Researcher: The target is YabP, a bacterial sporulation protein. What is its site like?

Modeller: It is mostly strands, bearing both hydrophobic and acidic side chains, with loops and a helical stretch nearby. All structures and binding effects here are computed, and none is measured.

Researcher: The target sequence is: MEEKNYNNTAKSHKVLLVNRGNGAFSGVVDVLSFDVAEILLETELGMLLIKGQDLHVNRLSLEKGEVDIEGRIDSLTYSDVKTAGKQAESLLGRLFR

The starting minibinder, 63 residues long, is: SPLIYRVFVREKDDIDWVKVFFDSEDEALEFAREARKNGLKYFVGFNGFSEERIKEFLKKVEQ

Structure prediction before any mutation:
């Protein structure tokens, strides 16, 4: 299988954690929420919830899809995101009852 | 170029999200307010990160 490598080589989602104190994330689409206890990222592979203590965003470059954080990292939890469609109809149906 | 509102919603006891796009603030607010009324978690993203826009949108949802 051949994959073409355009400007979107930076779209790979990668996570580098150093000593639970520094995190470098790529393939980041957006930062949706952040405070000292939680950071919520939209990534190319779903939502990523980062929990910890004294969390700060050190560098944010959404044009490169990159986020660097520091603090004490306790957990990383991925979840799925679906664009509104057939599977989302039950949730949307509850909103319009 | 108009803003694109990416509204994320999730059932309180779930971990998975649904993303809905709007190109109208009024429609995005209506959707987010209904999500809030029904006890859902919600966030918003834009086609350009802005903490200010996010905070202003969320404040309007509560009005």
């Amino acid at each position: 299988m051949e994959e073409k490598n355009y400007n979107n080589t930076a779209k790979s989602h990668k996570v580098l954690l150093v000593n639970r104190g520094n995190g470098a994330f790529s393939g980041v689409v957006d930062v949706l929420s952040f405070d000292v206890a939680e950071i919520l990222l939209e990534t190319e592979l779903g939502m990523l919830l980062i929990k910890g203590q004294d969390l700060h965003v050190n560098r944010l470059s959404l044009e490169k899809g990159e986020v660097d954080i520091e603090g004490r990292i306790d957990s990383l939890t991925y979840s799925d995101v679906k664009t509104a469609g057939k599977q989302a109809e039950s949730l949307l149906g509850r909103l319009f009852r | 170029s108009p803003l694109i509102y990416r509204v994320f919603v999730r059932e309180k006891d779930d971990i998975d999200w649904v993303k809905v796009f709007f190109d109208s603030e009024d429609e995005a607010l209506e959707f987010a307010r209904e999500a809030r009324k029904n006890g859902l978690k919600y966030f918003v993203g834009f086609n350009g990160f802005s903490e200010e826009r996010i905070k202003e949108f969320l404040k309007k949802v509560e009005q």

Each trial modifies the best design so far, the template, and is compared with it. What comes of K to S at position 19 with E to Y at position 34?

Modeller: The pair ranks far lower. Binder K19, in strand 2, forms a salt bridge with target E42 and pairs with the backbone of target K82 and A84. Binder E34, in helix 1, has no consistent contact. The variant cannot be placed reliably on the target. Losing the salt bridge is a plausible cause, but neither substitution is tested alone.

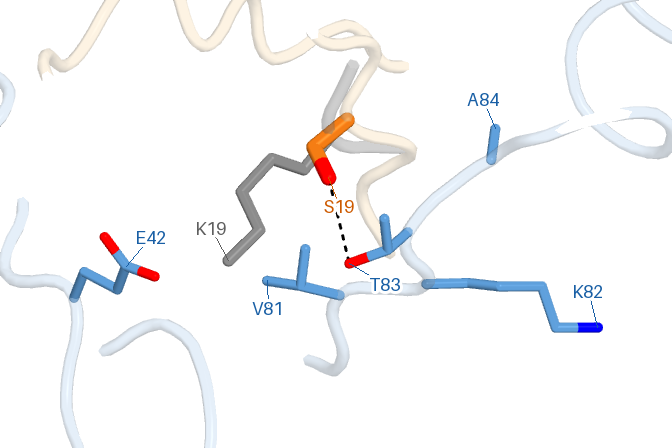
K to S at position 19, with the old side chain gray, the new one orange, and target residues including E42, K82 and A84 blue. Dashes in these pictures mark polar contacts in a single prediction; only those that persist from model to model count as bonds in the text.

Researcher: And I to V at position 54, in helix 2?

Modeller: The predicted effect is neutral. Isoleucine grazes target V31 and L32, and valine only L32, so there seems little to lose. The template stays.

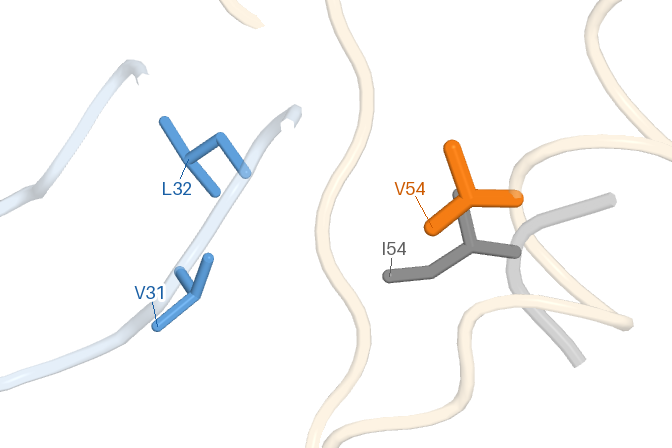
I to V at position 54, with target V31 and L32.

Researcher: What about V to I at position 9, in strand 1?

Modeller: It ranks higher and becomes the template. Valine has no lasting contact, whereas isoleucine, one carbon larger, reaches L91 on the target's helix. Binder F43 also gains contact with target L32. Either hydrophobic contact may help.

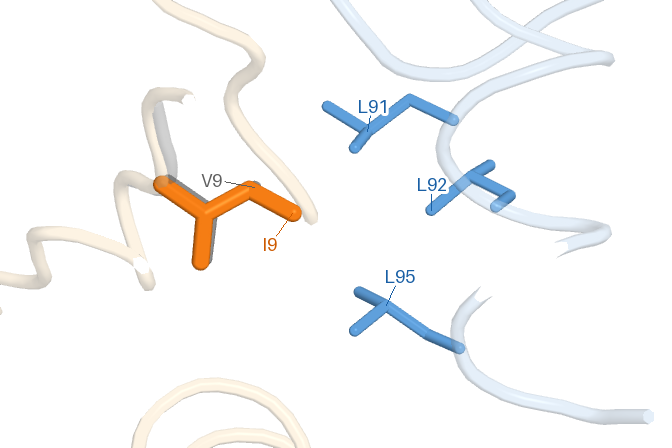
V to I at position 9, with target L91, L92 and L95.

Researcher: How about I to T at position 15 with D to F at position 16?

Modeller: The ranking hardly moves, and neither is kept. In this binder loop, I15 lies against target S79 and makes a backbone hydrogen bond to it, while threonine only brushes target D80. Binder D16 hydrogen-bonds to the backbone of D80 despite their like charges. Phenylalanine instead rests against target D80, K82 and L91. Gains and losses may cancel.

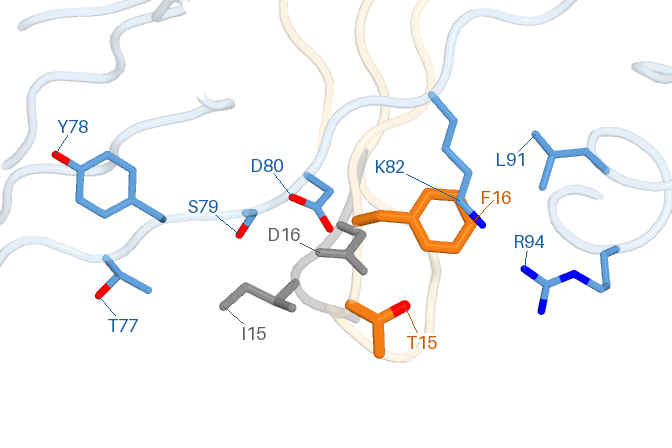
I to T at position 15 and D to F at position 16, with target S79, D80, K82 and L91.

Researcher: What does F to M at position 8 do?

Modeller: It is predicted to weaken binding greatly. From strand 1, the ring nestles among target L32, E42, M47 and V81. With methionine, no dependable binding arrangement emerges. A flexible chain probably cannot replace that broad, rigid surface.

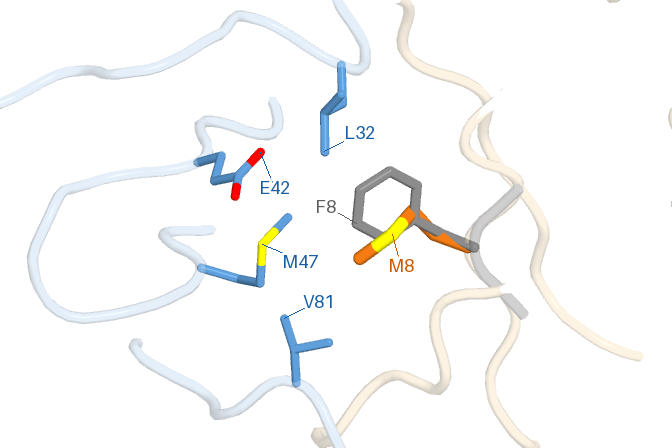
F to M at position 8, with target L32, E42, M47 and V81.

Researcher: And W to K at position 17, in strand 2?

Modeller: The predicted effect is strongly negative. Tryptophan covers target L40, M47 and V81, while its backbone pairs with target D80 and K82. The lysine variant has no reliable placement, presumably because a slender, charged side chain suits this hydrophobic patch poorly.

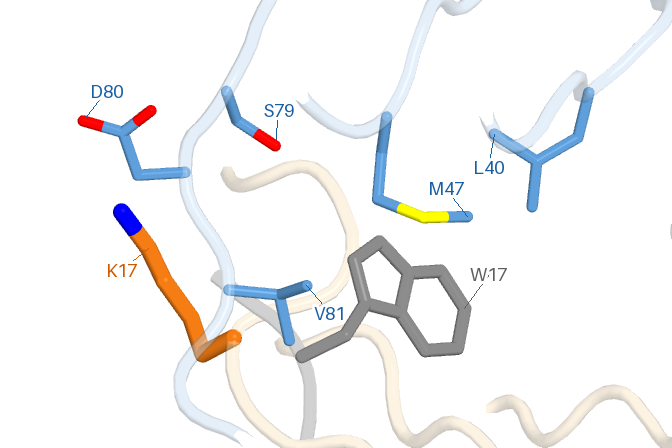
W to K at position 17, with target L40, M47 and V81.

Researcher: In strand 3, what about K to V at position 41 with F to Y at position 43?

Modeller: Together they rank higher, and both enter the template. Position 41 has no persistent contact before or after, and tyrosine meets target L32, S33 and L40 just as phenylalanine does. The contacts don't explain the gain, and neither substitution can take sole credit.

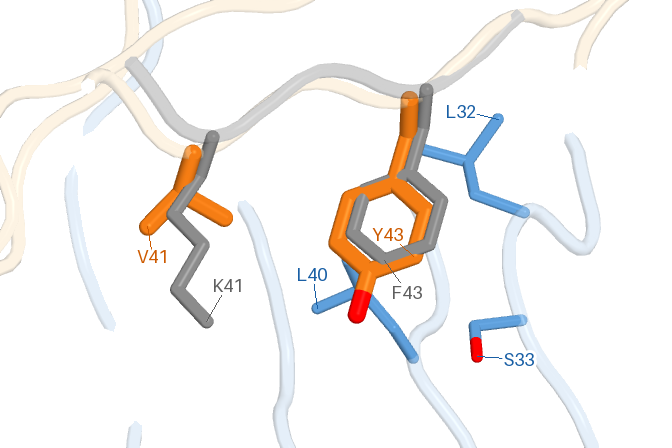
K to V at position 41 and F to Y at position 43, with target L32, S33 and L40.

Researcher: How does W to I at position 17 fare?

Modeller: It ranks far lower. Isoleucine keeps tryptophan's hydrophobic partners and backbone pairing, but binder F8 loses target E42, and binder D16 loses its hold on target D80. Binder R10 also nears the like-charged target K51, and new contacts from strand 3 do not compensate. Taken with lysine, this suggests that the large ring matters beyond simply being hydrophobic.

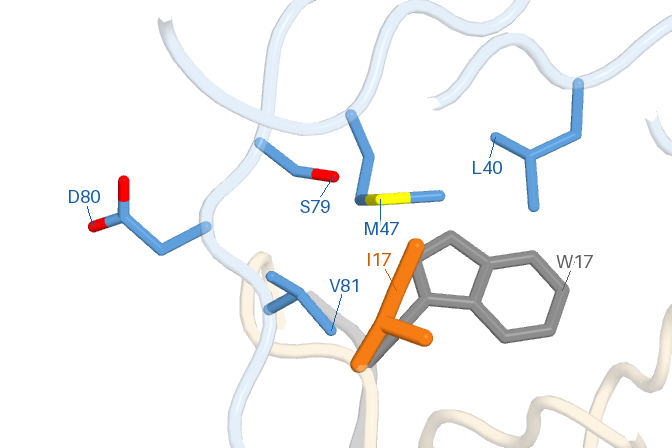
W to I at position 17, with target L40, M47 and V81.

Researcher: What about G to Y at position 45, in the loop after strand 3?

Modeller: The substitution is predicted to weaken binding sharply. Glycine skims target D30 and L32, while tyrosine presses against D30 and hydrogen-bonds to it. However, binder Y43 loses target L32, and binder F49 loses target F34 and L60. The added bulk may displace the loop.

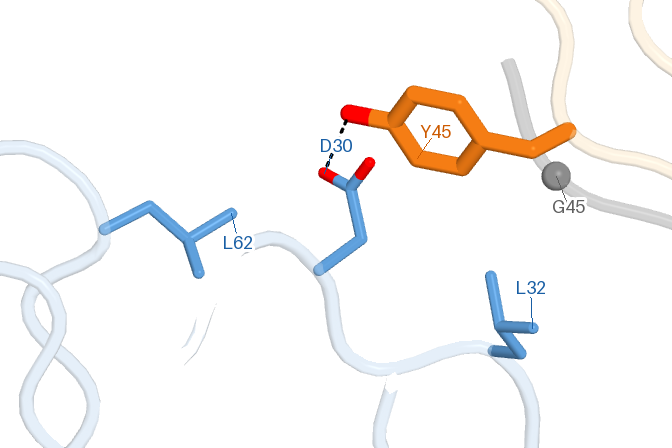
G to Y at position 45, with target D30, L32 and L62.

Researcher: And G to H at position 45?

Modeller: That also ranks far lower. Histidine makes the same contacts with target D30, while binder F49 loses target F34, L60 and L62. Both trials suggest that this loop needs glycine's small size or backbone freedom more than an extra hydrogen bond.

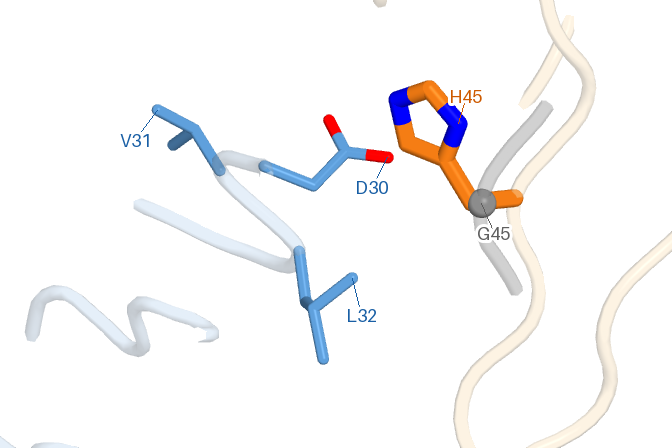
G to H at position 45, with target D30, V31 and L32.

Researcher: What happens with F to V at position 31, in helix 1?

Modeller: Predicted binding is about the same, so phenylalanine stays. It touches target L92 and L95, whereas valine reaches only L92. Binder I9 also loses target L91. These contacts with the target's helix appear dispensable, which casts doubt on L91 as the reason isoleucine helps.

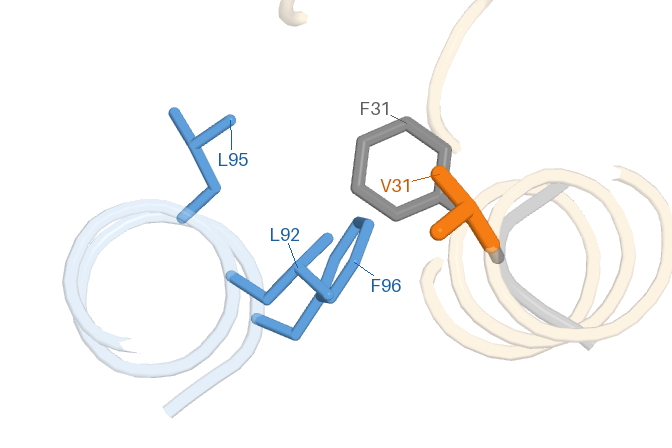
F to V at position 31, with target L92, L95 and F96.

Researcher: And Y to S at position 43?

Modeller: It ranks level with the template and is not adopted. The ring's packing against target L32, S33 and L40 gives way to a hydrogen bond with the backbone of L32. Binder I54 gains target F34, while binder I9 loses target L91. The new contacts may offset the missing ring.

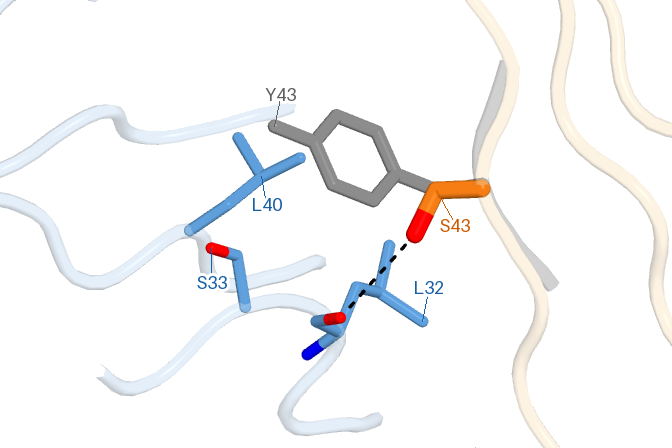
Y to S at position 43, with target L32, S33 and L40.

Researcher: What about V to L at position 44, in strand 3?

Modeller: It is predicted to strengthen binding greatly and is carried forward. Valine grazes target L32, and leucine only grazes V31 and L32, but the binder shifts. Its F46 now lies against target V31, pairs with that residue's backbone and makes a backbone hydrogen bond to target D30. The binder gives up its R6 salt bridge to target E42, its I9 contact with target L91 and its F49 contact with target F34. The benefit is probably indirect, through better seating of the loop along the target's strand.

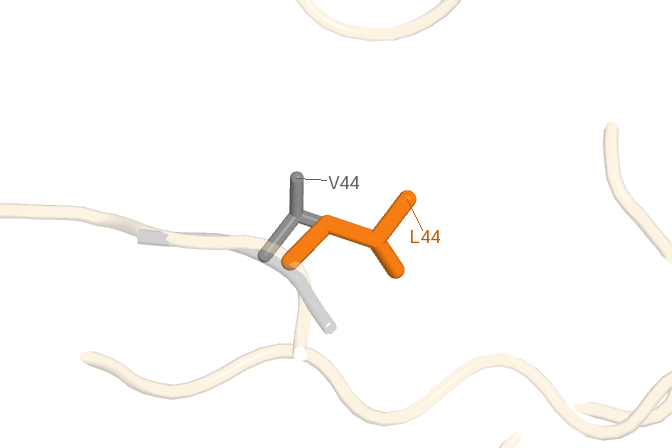
V to L at binder position 44.

Researcher: How does N to D at position 47, in that loop, turn out?

Modeller: The predicted effect is large and negative. Asparagine hydrogen-bonds to the backbone of target V29, makes a backbone hydrogen bond to target D30, and sits against D30 and L62. Aspartate scarcely reaches D30, the binder moves, and its F46 loses backbone pairing with target V31. Aspartate's side chain cannot donate a hydrogen bond, and D30 probably repels it.

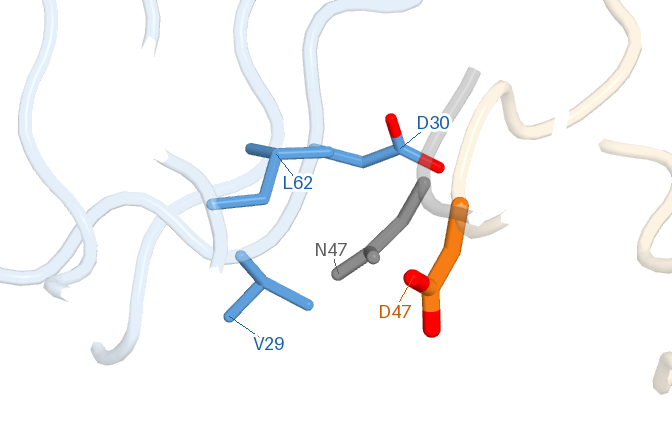
N to D at position 47, with target V29, D30 and L62.

Researcher: And L to Y at position 44 with N to Y at position 47?

Modeller: This pair ranks far lower. Binder Y44 lacks even leucine's light contacts. Binder Y47 retains target L62 and the backbone hydrogen bond to target D30, but loses the bond to target V29. Binder F46 again loses its pairing with target V31, and its packing against target F34 too. A loosened loop may be responsible, though either substitution could cause it.

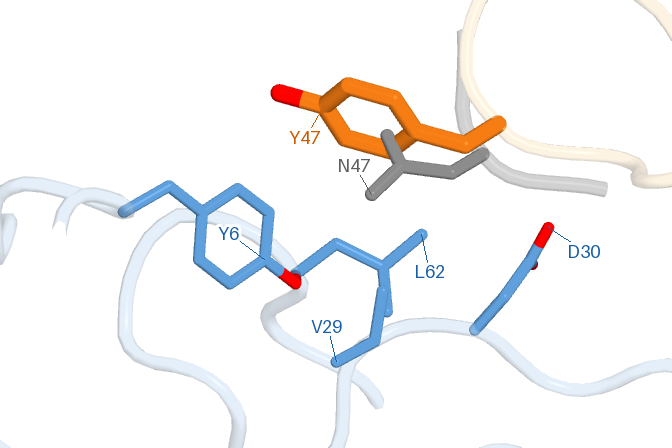
N to Y at position 47, with target V29, D30 and L62.

Researcher: What does I to G at position 15 do?

Modeller: The ranking is essentially unchanged, and the template stands. Isoleucine's packing and backbone hydrogen bond with target S79 fade to a light touch, while binder V18 gains target A84. As the threonine variant also suggests, this side chain seems to matter little.

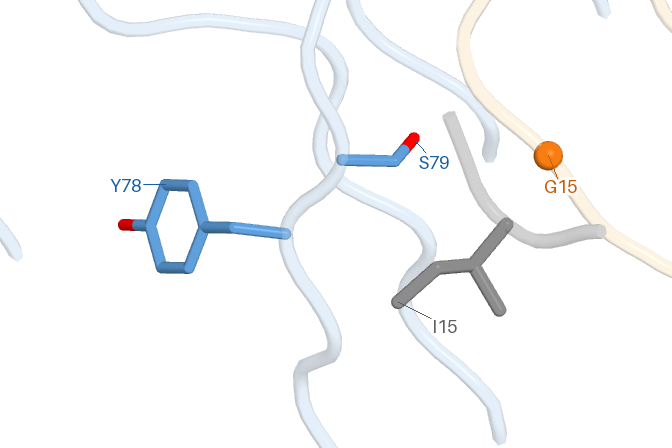
I to G at position 15, with target Y78 and S79.

Researcher: Which design is best overall?

Modeller: The one carrying V to I at position 9, K to V at position 41, F to Y at position 43 and V to L at position 44. It ranks far higher than the start, and its interface is predicted with confidence.

Its sequence is: SPLIYRVFIREKDDIDWVKVFFDSEDEALEFAREARKNGLVYYLGFNGFSEERIKEFLKKVEQ

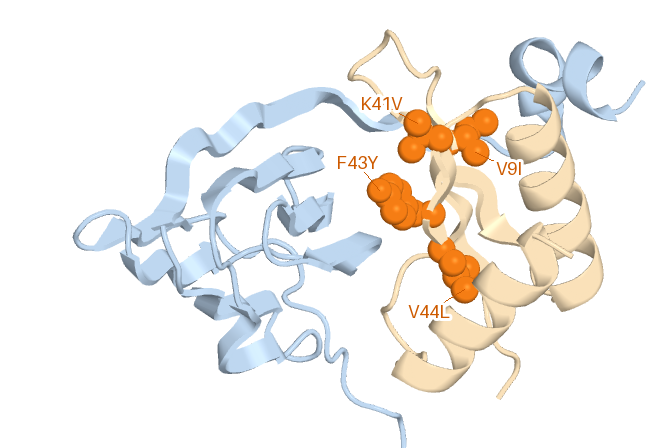
The whole final complex, with the target pale blue, the binder pale orange and side chains that differ from the start as orange spheres.

Researcher: So what does this target want from a binder?

Modeller: The predictions favor large aromatic side chains at binder positions 8 and 17, covering target L32, L40, M47 and V81. They favor backbone pairing in two places: binder strand 2 along target D80, K82 and A84, and binder F46 beside target V31. Leucine at 44 appears to support the latter, with asparagine at 47 donating a hydrogen bond to target V29. Lysine at 19, facing target E42, is probably worth keeping, though it is never changed alone. Binder positions 15, 16, 31, 43 and 54 look more tolerant. The predictions argue against removing the rings at 8 or 17, adding bulk at glycine 45, or placing a negative charge at 47 beside target D30.